Scientist: The target is a PqqD family protein from Bacillota.

Target sequence: MGEQASPLISKARNNMAKKQANFLDLVPKKISSVQWIVLDNGCIQIQIPRMSWLDKAVRLFARTPEVMKIDLDEYGSFIWKSIDGTKTTHELCEELNNAFGADIEPLYERFGAYVNILKNNNFIKI

Starting minibinder: DEEDEEEFSRIFEKAGEGVNEIFGESGKGSMTLEEFLRLKRIYEDFREEMEKFLKKVKDKELKRRFRKIFEAIMDHLRRILSVLSLQFPFQ

Predicted structure:
């Protein structure tokens, strides 16, 4: 067979490596309109005004707070603080691992999921 | 028909009341994991109960109107649960 690992197999392998590298090279940035504070214990509280929940049917369904307050734990607070627009997702994940590695297994899956939740709720841009 | 509207209202109000109770309690501090899991249960029960109900609605126009409202509520609850899950990422 002198076929160098079939062109189709080599291309698929390269595409998977490229996808992983692309995510690791992304640089998350906080969306500046997101309101948040640092609590007395050093953790982050994200503050979401009720006006961002605009559907009339939703207003009739339930009475949500005027401001929904989301208290991040020590791990989420560390991630949020670390997102300063200068670090790749790879660098952020390594910082999280260095700070908490043994306590947060499986680290990479949980970190990736967390970043995706932040992105999907428009708290960060990647 | 009037029976369908009453049943829709019953399911709608039952779920909304449950949500109101959880957020009324959280005015005293941040939401606990127990409260988050209760909210998740309300979401799942609401979805299941409303989907069962909508299957039985015969009037196609009424069914479409109910489904629009149902989907708006579901989208809202999913977003709320997603945002609140940030509090418990490494539980």
């Amino acid at each position: 067979m002198g076929e160098q690992a079939s062109p189709l197999i080599s291309k698929a392998r390269n595409n998977m490596a490229k996808k992983q590298a692309n995510f690791l090279d992304l640089v998350p940035k906080k969306i500046s309109s997101v309101q948040w504070i640092v609590l007395d214990n050093g953790c982050i509280q994200i503050q979401i005004p009720r006006m961002s929940w605009l559907d009339k049917a939703v207003r009739l369904f339930a009475r949500t707070p005027e401001v929904m307050k989301i208290d991040l734990d020590e791990y989420g607070s560390f991630i949020w603080k670390s997102i300063d627009g200068t670090k790749t997702t790879h660098e952020l994940c390594e910082e999280l691992n260095n700070a908490f590695g043994a306590d947060i297994e499986p680290l990479y899956e949980r970190f990736g999921a967390y970043v995706n939740i932040l992105k999907n709720n428009n708290f960060i841009k990647i | 028909d009037e029976e369908d509207e009453e049943e829709f209202s019953r399911i709608f109000e039952k779920a909304g009341e449950g949500v109101n109770e959880i957020f009324g309690e959280s005015g005293k501090g941040s939401m606990t994991l127990e409260e988050f899991l209760r909210l998740k249960r309300i979401y799942e029960d609401f979805r299941e109960e409303m989907e069962k109900f909508l299957k039985k609605v015969k009037d196609k126009e009424l069914k479409r109107r109910f489904r629009k409202i149902f989907e708006a509520i579901m989208d809202h609850l999913r977003r709320i649960l997603s945002v609140l899950s940030l509090q418990f990422p490494f539980q």

Colleague: Every structure and effect on binding here is a computational prediction, not a measurement.

Scientist: The first trial is D75L/H76G/R79K. Binder H76 rests on target V58, R79 grazes target N121, and D75 has no steady partner. Is the change favourable?

Colleague: Yes, it is predicted favourable and becomes the current lead. G76 brushes target L54 and V58, K79 brushes target W53 and N121, and L75 stays free. Such faint contacts don't explain the gain.

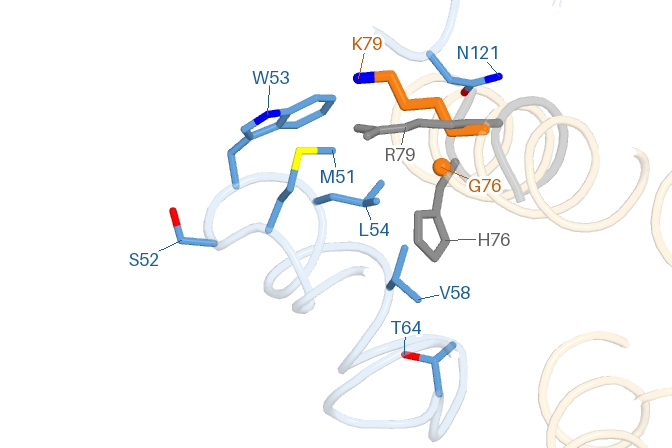
H76G and R79K near target W53, L54, V58 and N121, with old side chains gray, new ones orange and target residues blue. Dashes in these pictures mark polar contacts in a single prediction; the description keeps to bonds found in a majority of the models.

Scientist: Would you keep or drop I73Y/Q87N/P89G/F90Y? Binder I73 touches target F61, Q87 hydrogen-bonds to target D71's backbone, P89 meets target D73 and Y114, and F90 meets target Y75, I104 and R110.

Colleague: Drop it; predicted binding suffers badly. No reliable pose emerges, so the blame can't be assigned.

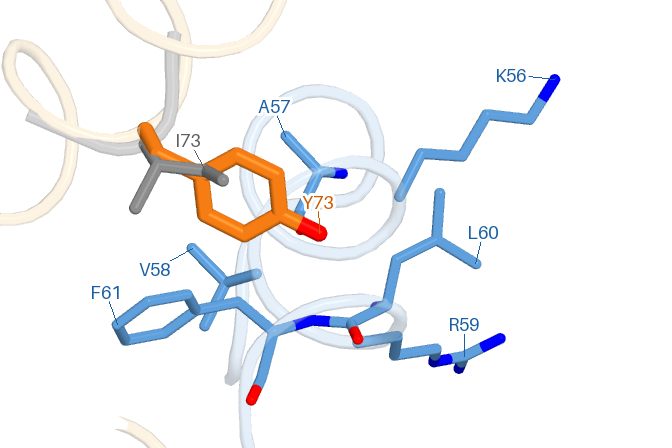
I73Y, overlaid on the earlier pose, near target V58 and F61.

Scientist: Is F12V/F23M/S82Y worse than the current lead? Binder F12 touches target L60 and F61, F23 covers target T64, P65 and M68, and S82 hydrogen-bonds to target N121.

Colleague: Yes, it is modelled as worse. Y82 engages target I117 and N120, but V12 keeps only target F61, and M23 only target P65. Losing aromatic packing probably outweighs the addition.

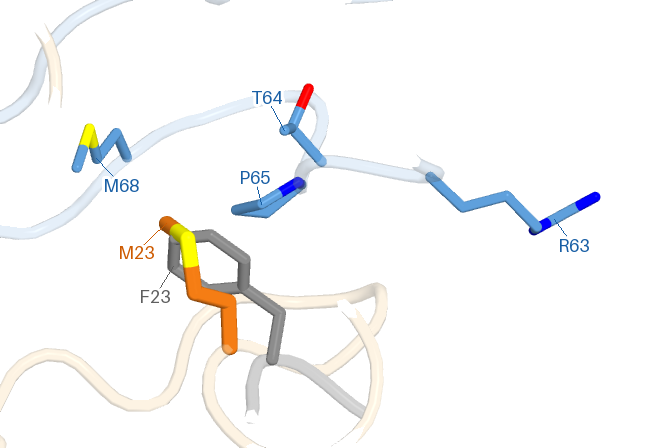
F23M beside target T64, P65 and M68.

Scientist: Is F12A/S85W/F90Q favourable? Binder F12 lies against target L60 and F61, S85 skims target I117, and F90 touches target Y75, I104 and R110.

Colleague: No, it is predicted to be very unfavourable, with no dependable pose. Removing two aromatic rings may cost too much hydrophobic contact, though the tryptophan could contribute.

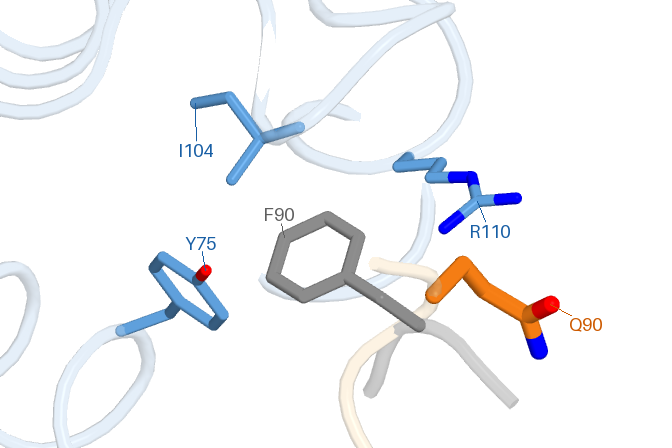
F90Q, overlaid on the earlier pose, near target Y75, I104 and R110.

Scientist: Keep or drop G76I/K79F/S82Y/F90L? Binder G76 and K79 make glancing contacts, S82 bonds to target N121, and F90 sits against target Y75, I104 and R110.

Colleague: Drop it; computed binding falls steeply, and the binder's placement is uncertain. Crowding along its third helix or losing the F90 ring could be responsible.

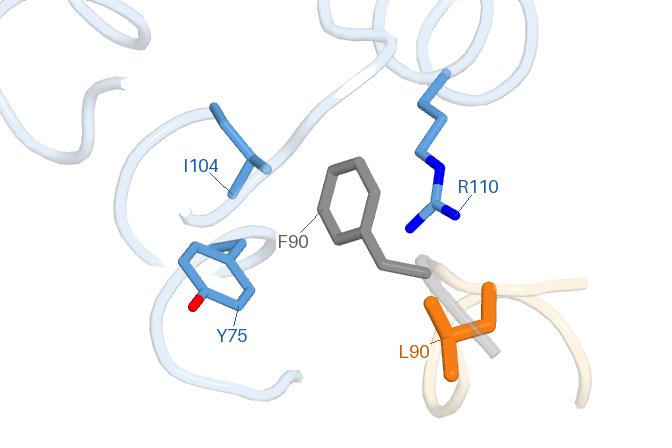
F90L, overlaid on the earlier pose, near target Y75, I104 and R110.

Scientist: Is I73M/K79A/S82E/Q87M worse? Binder I73 touches target F61, K79 grazes target W53, and S82 and Q87 hydrogen-bond to target N121 and D71 respectively.

Colleague: Yes, predicted binding is weaker. M73 adds target V58 and E82 adds target I117, but M87 cannot make glutamine's hydrogen bond. Binder S30 loses its bond too, so leaving target D71 without these polar partners may matter.

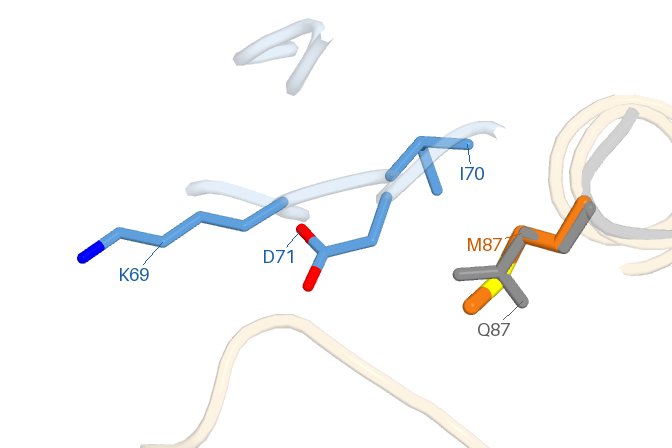
Q87M beside target K69, I70 and D71.

Scientist: Is F46Q/I73F/S82W favourable? Binder F46 and I73 both touch target F61, while S82 bonds to target N121.

Colleague: No, the prediction is strongly unfavourable. F73 reaches target V58 and F61, and W82 trades the hydrogen bond for packing on target I117. Binder positions 15, 46 and 77 all lose target F61, suggesting a disrupted hydrophobic cradle around that ring.

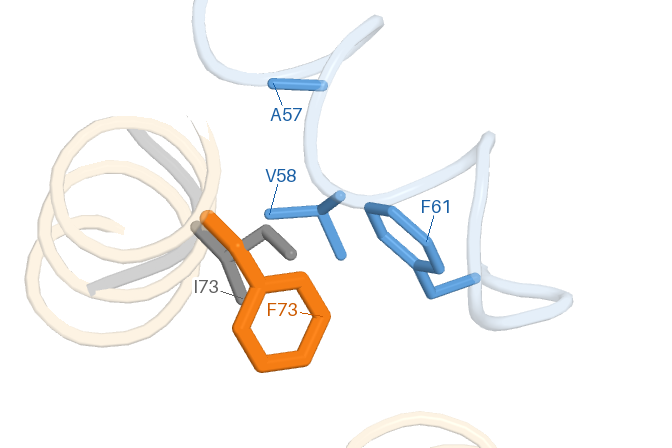
I73F beside target A57, V58 and F61.

Scientist: Would you keep E61K/S82Y/L84N/P89I? Binder E61 has no steady contact, S82 bonds to target N121, L84 touches target M68, and P89 meets target D73 and Y114.

Colleague: Keep it as the current lead; predicted binding improves. Y82 lies on target I117 and bonds to target N120, N84 meets target I70, and I89 spans target R110, Y114 and I117. Binder F90 also gains contacts. Fuller hydrophobic coverage of this target helix plausibly helps, though no mutation is isolated.

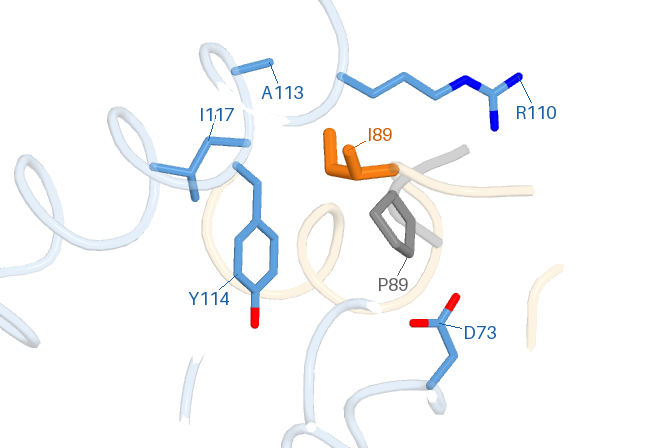
P89I beside target R110, Y114 and I117.

Scientist: Is F12M/K28G/L75N worse than the current lead? Binder F12 touches target L60 and F61, K28's backbone bonds to target K69, and L75 now touches target L54.

Colleague: No, it is predicted to be about equivalent, and the current lead stays. M12 retains target F61, and G28 keeps the backbone bond, which needs no side chain. N75 loses its contact, perhaps offset by binder I80 reaching target W53 and L54.

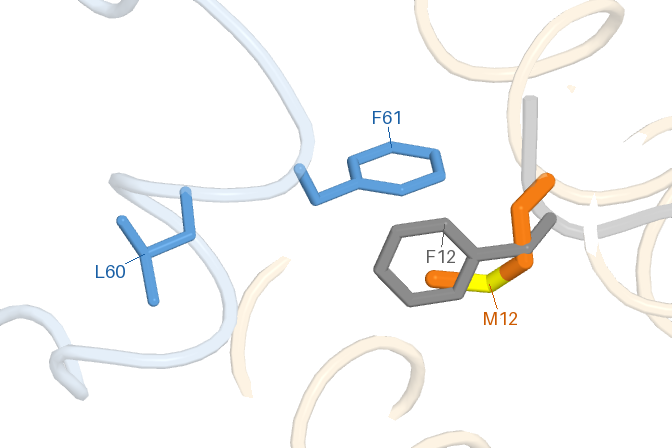
F12M beside target L60 and F61.

Scientist: Is F23M/Y82V/N84M/Q91K favourable? Binder F23 covers target T64, P65 and M68, Y82 bonds to target N120, N84 touches target I70, and Q91's backbone bonds to target R110.

Colleague: No, it is computed as unfavourable. K91 keeps the backbone bond and M84 reaches target M68, but M23 loses that methionine and V82 has no hydroxyl for target N120. Either loss could matter.

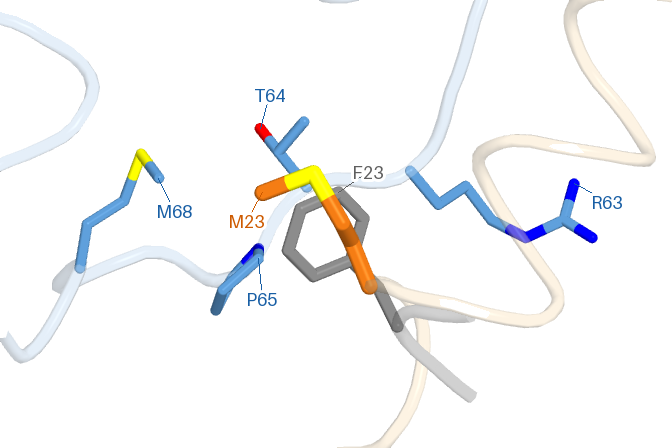
F23M near target R63, T64, P65 and M68.

Scientist: Keep or drop F12W/V19I/L86F? Binder F12 and V19 touch target F61, while L86 nestles among target I70, Y114, I117, L118 and F123.

Colleague: Drop it; modelled binding suffers. W12 and I19 retain target F61, and F86 adds target L72, yet binder V83 and N84 lose target I70. Bulkier side chains may be pushing their neighbours away.

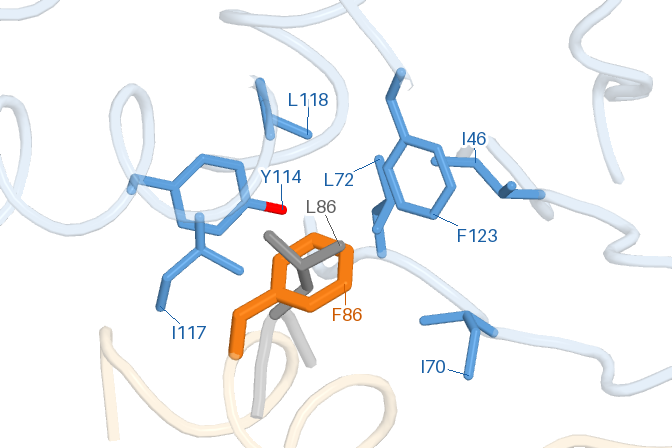
L86F among target I70, L72, Y114 and F123.

Scientist: Is F12V/K79R/I80L/Y82K worse? Binder F12 touches target L60 and F61, K79 skims target S52, I80 meets target M68, and Y82 bonds to target N120.

Colleague: Yes, far worse in the prediction. R79 reaches target W53 and L80 keeps target M68, but V12 loses target L60 and K82 loses target N120. Removing tyrosine's ring and hydroxyl may contribute, though the contacts hardly explain so large a drop.

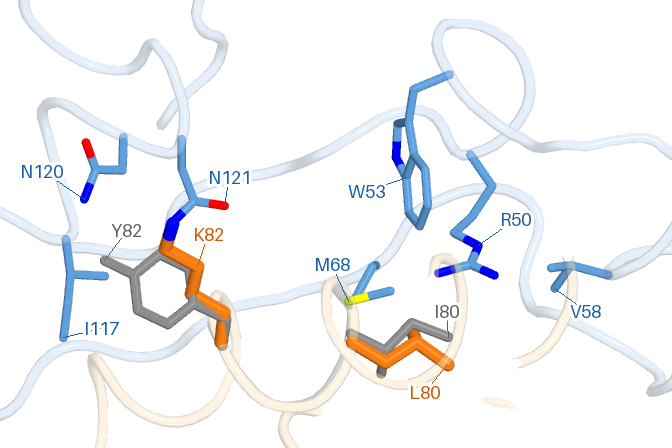
Y82K and I80L near target M68, I117 and N120.

Scientist: Is F23I/I73Y/I80E/Q91F favourable? Binder F23 and I80 share target M68, I73 touches target A57 and F61, and Q91's backbone bonds to target R110.

Colleague: No, it is expected to be highly unfavourable. E80 forms a salt bridge with target R50 but sits near the like-charged target D55. I23 keeps only target T64, and several binder residues, including Y73, leave target F61. Repulsion and lost packing probably outweigh the bridge.

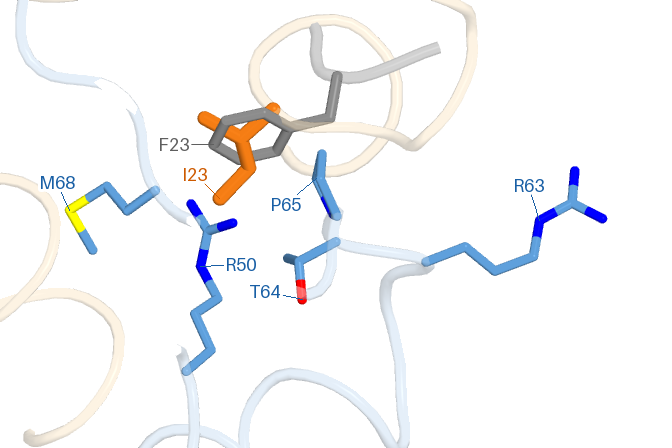
F23I beside target T64, P65 and M68.

Scientist: Would you keep I89K/F90M/Q91Y? Binder I89 spans target R110, Y114 and I117, F90 fills a pocket including target Y75, I79 and I104, and Q91's backbone bonds to target R110.

Colleague: Drop it; predicted binding weakens. K89 meets target Y75 and Y91 meets target R110 and Y114, but M90 holds nothing steadily. The vacated pocket is the likely cost.

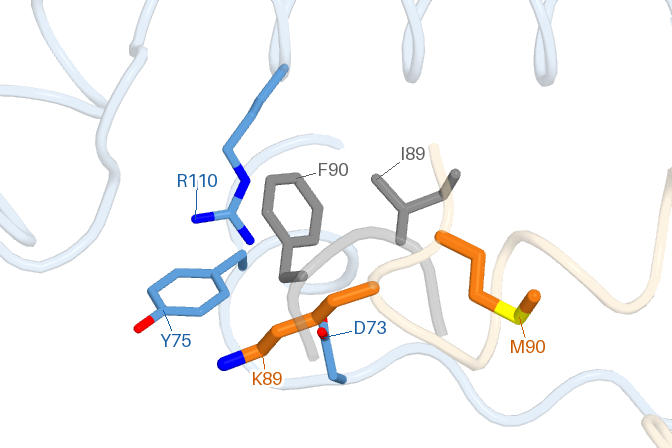
F90M and I89K near target D73, Y75 and R110, with the old binder overlaid on the new pose.

Scientist: Is A15R/G16D/L86M worse? Binder A15 touches target F61, G16 grazes target F61 and A62, and L86 occupies the pocket around target L118.

Colleague: Yes, it is modelled as worse. M86 trades target L118 for L72, R15 only brushes target F61, and D16 has no steady partner. Binder F12 and V19 also lose that ring, suggesting larger, charged residues suit this snug hydrophobic patch poorly.

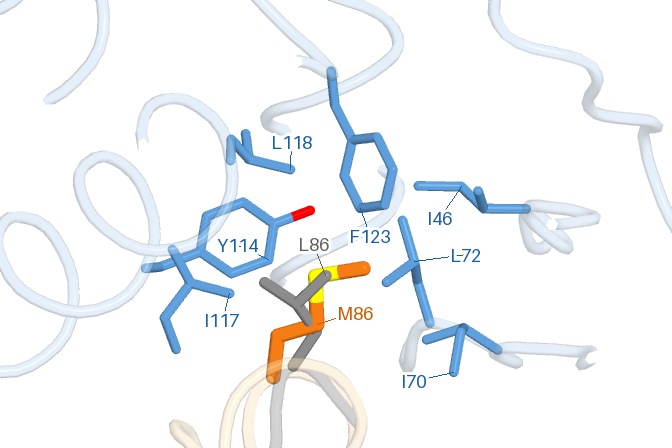
L86M among target I70, L72, Y114 and L118.

Scientist: Is F23V/K79T/Q87D favourable? Binder F23 covers target T64, P65 and M68, K79 skims target S52, and Q87 bonds to target D71's backbone.

Colleague: No, predicted binding is much poorer, and the binder shifts. V23 and T79 make only glancing contacts, and D87 disengages. Valine may be too short, and aspartate may be repelled by target D71.

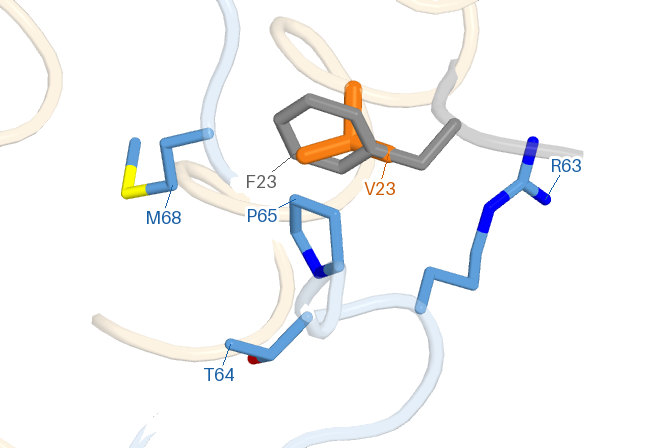
F23V near target R63, T64, P65 and M68.

Scientist: Keep or drop F12M/S26M/A72I? Binder F12 touches target L60 and F61, S26 has no steady partner, and A72 grazes target W53, L54 and A57.

Colleague: Keep it; computed binding improves, making it the current lead. M12 retains target F61, M26 brushes target P65, and I72 presses against target W53. A larger hydrophobic side chain reaching that tryptophan is a plausible reason, though the mutations come together.

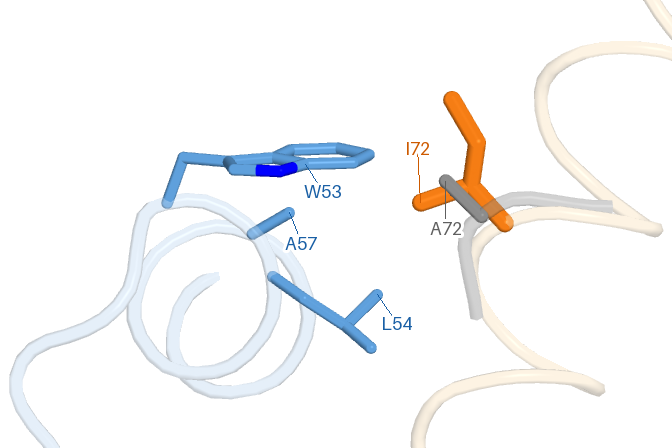
A72I beside target W53, L54 and A57.

Scientist: Is A15W/L86P/Q87H/F90I worse than the current lead? Binder A15 touches target F61, Q87 bonds to target D71, and L86 and F90 fill their pockets beside target Y114.

Colleague: Yes, it is predicted to be far worse. The binder moves, and although W15 keeps target F61, P86, H87 and I90 all disengage. Proline may distort the helix end, compounding the loss of the original side chains.

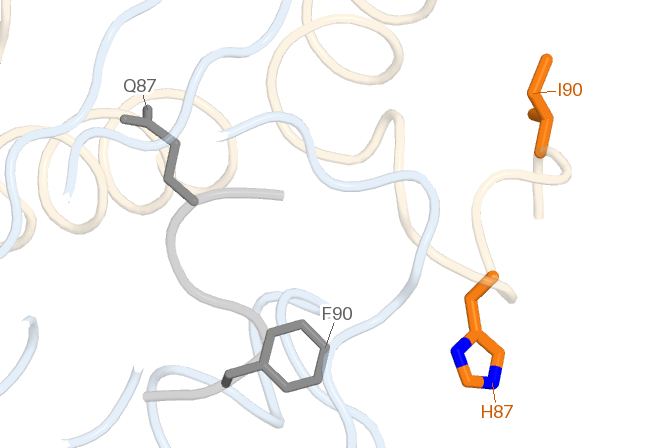
F90I and Q87H, with the old binder overlaid on the new pose.

Scientist: Which design is best overall?

Colleague: The one combining D75L/H76G/R79K, E61K/S82Y/L84N/P89I and F12M/S26M/A72I. It is predicted to bind far better than the start, with a confidently modelled interface.

Final sequence: DEEDEEEFSRIMEKAGEGVNEIFGEMGKGSMTLEEFLRLKRIYEDFREEMEKFLKKVKDKKLKRRFRKIFEIIMLGLRKILYVNSLQFIFQ

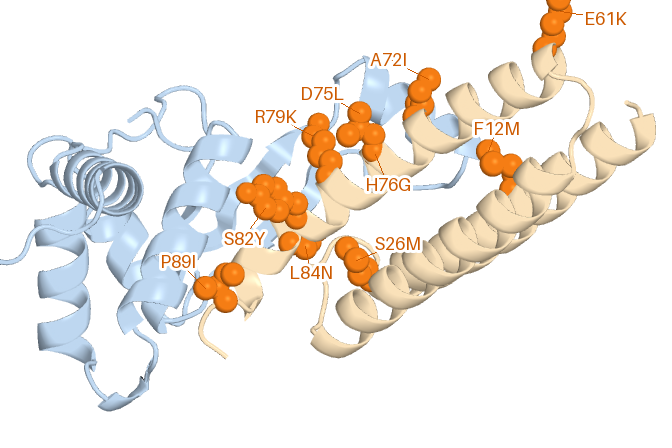
The final complex, with the target pale blue, the binder pale orange and side chains that differ from the start as orange spheres.

Scientist: What does this target want from a binder?

Colleague: The predictions favour broad hydrophobic coverage, although mutations tried in groups leave individual roles inferred. Binder V83 and L86 supply aliphatic side chains around target I70 and F123, I89 covers target Y114 and I117, and F90 puts a ring among target Y75, I104 and F111. Another ring, binder F23, covers target P65 and M68. Nonpolar binder M12, A15, I73 and L77 surround target F61, while binder I72 meets target W53. For hydrogen bonds, binder N20 pairs with target R63, binder S30 and Q87 with target D71, and binder Y82 with target N120.

The predictions disfavour variants that replace binder F23, I73, L86, Q87 or F90, or put charges at binder positions 15, 16 or 80. New contacts seldom appear to repay the loss of established packing.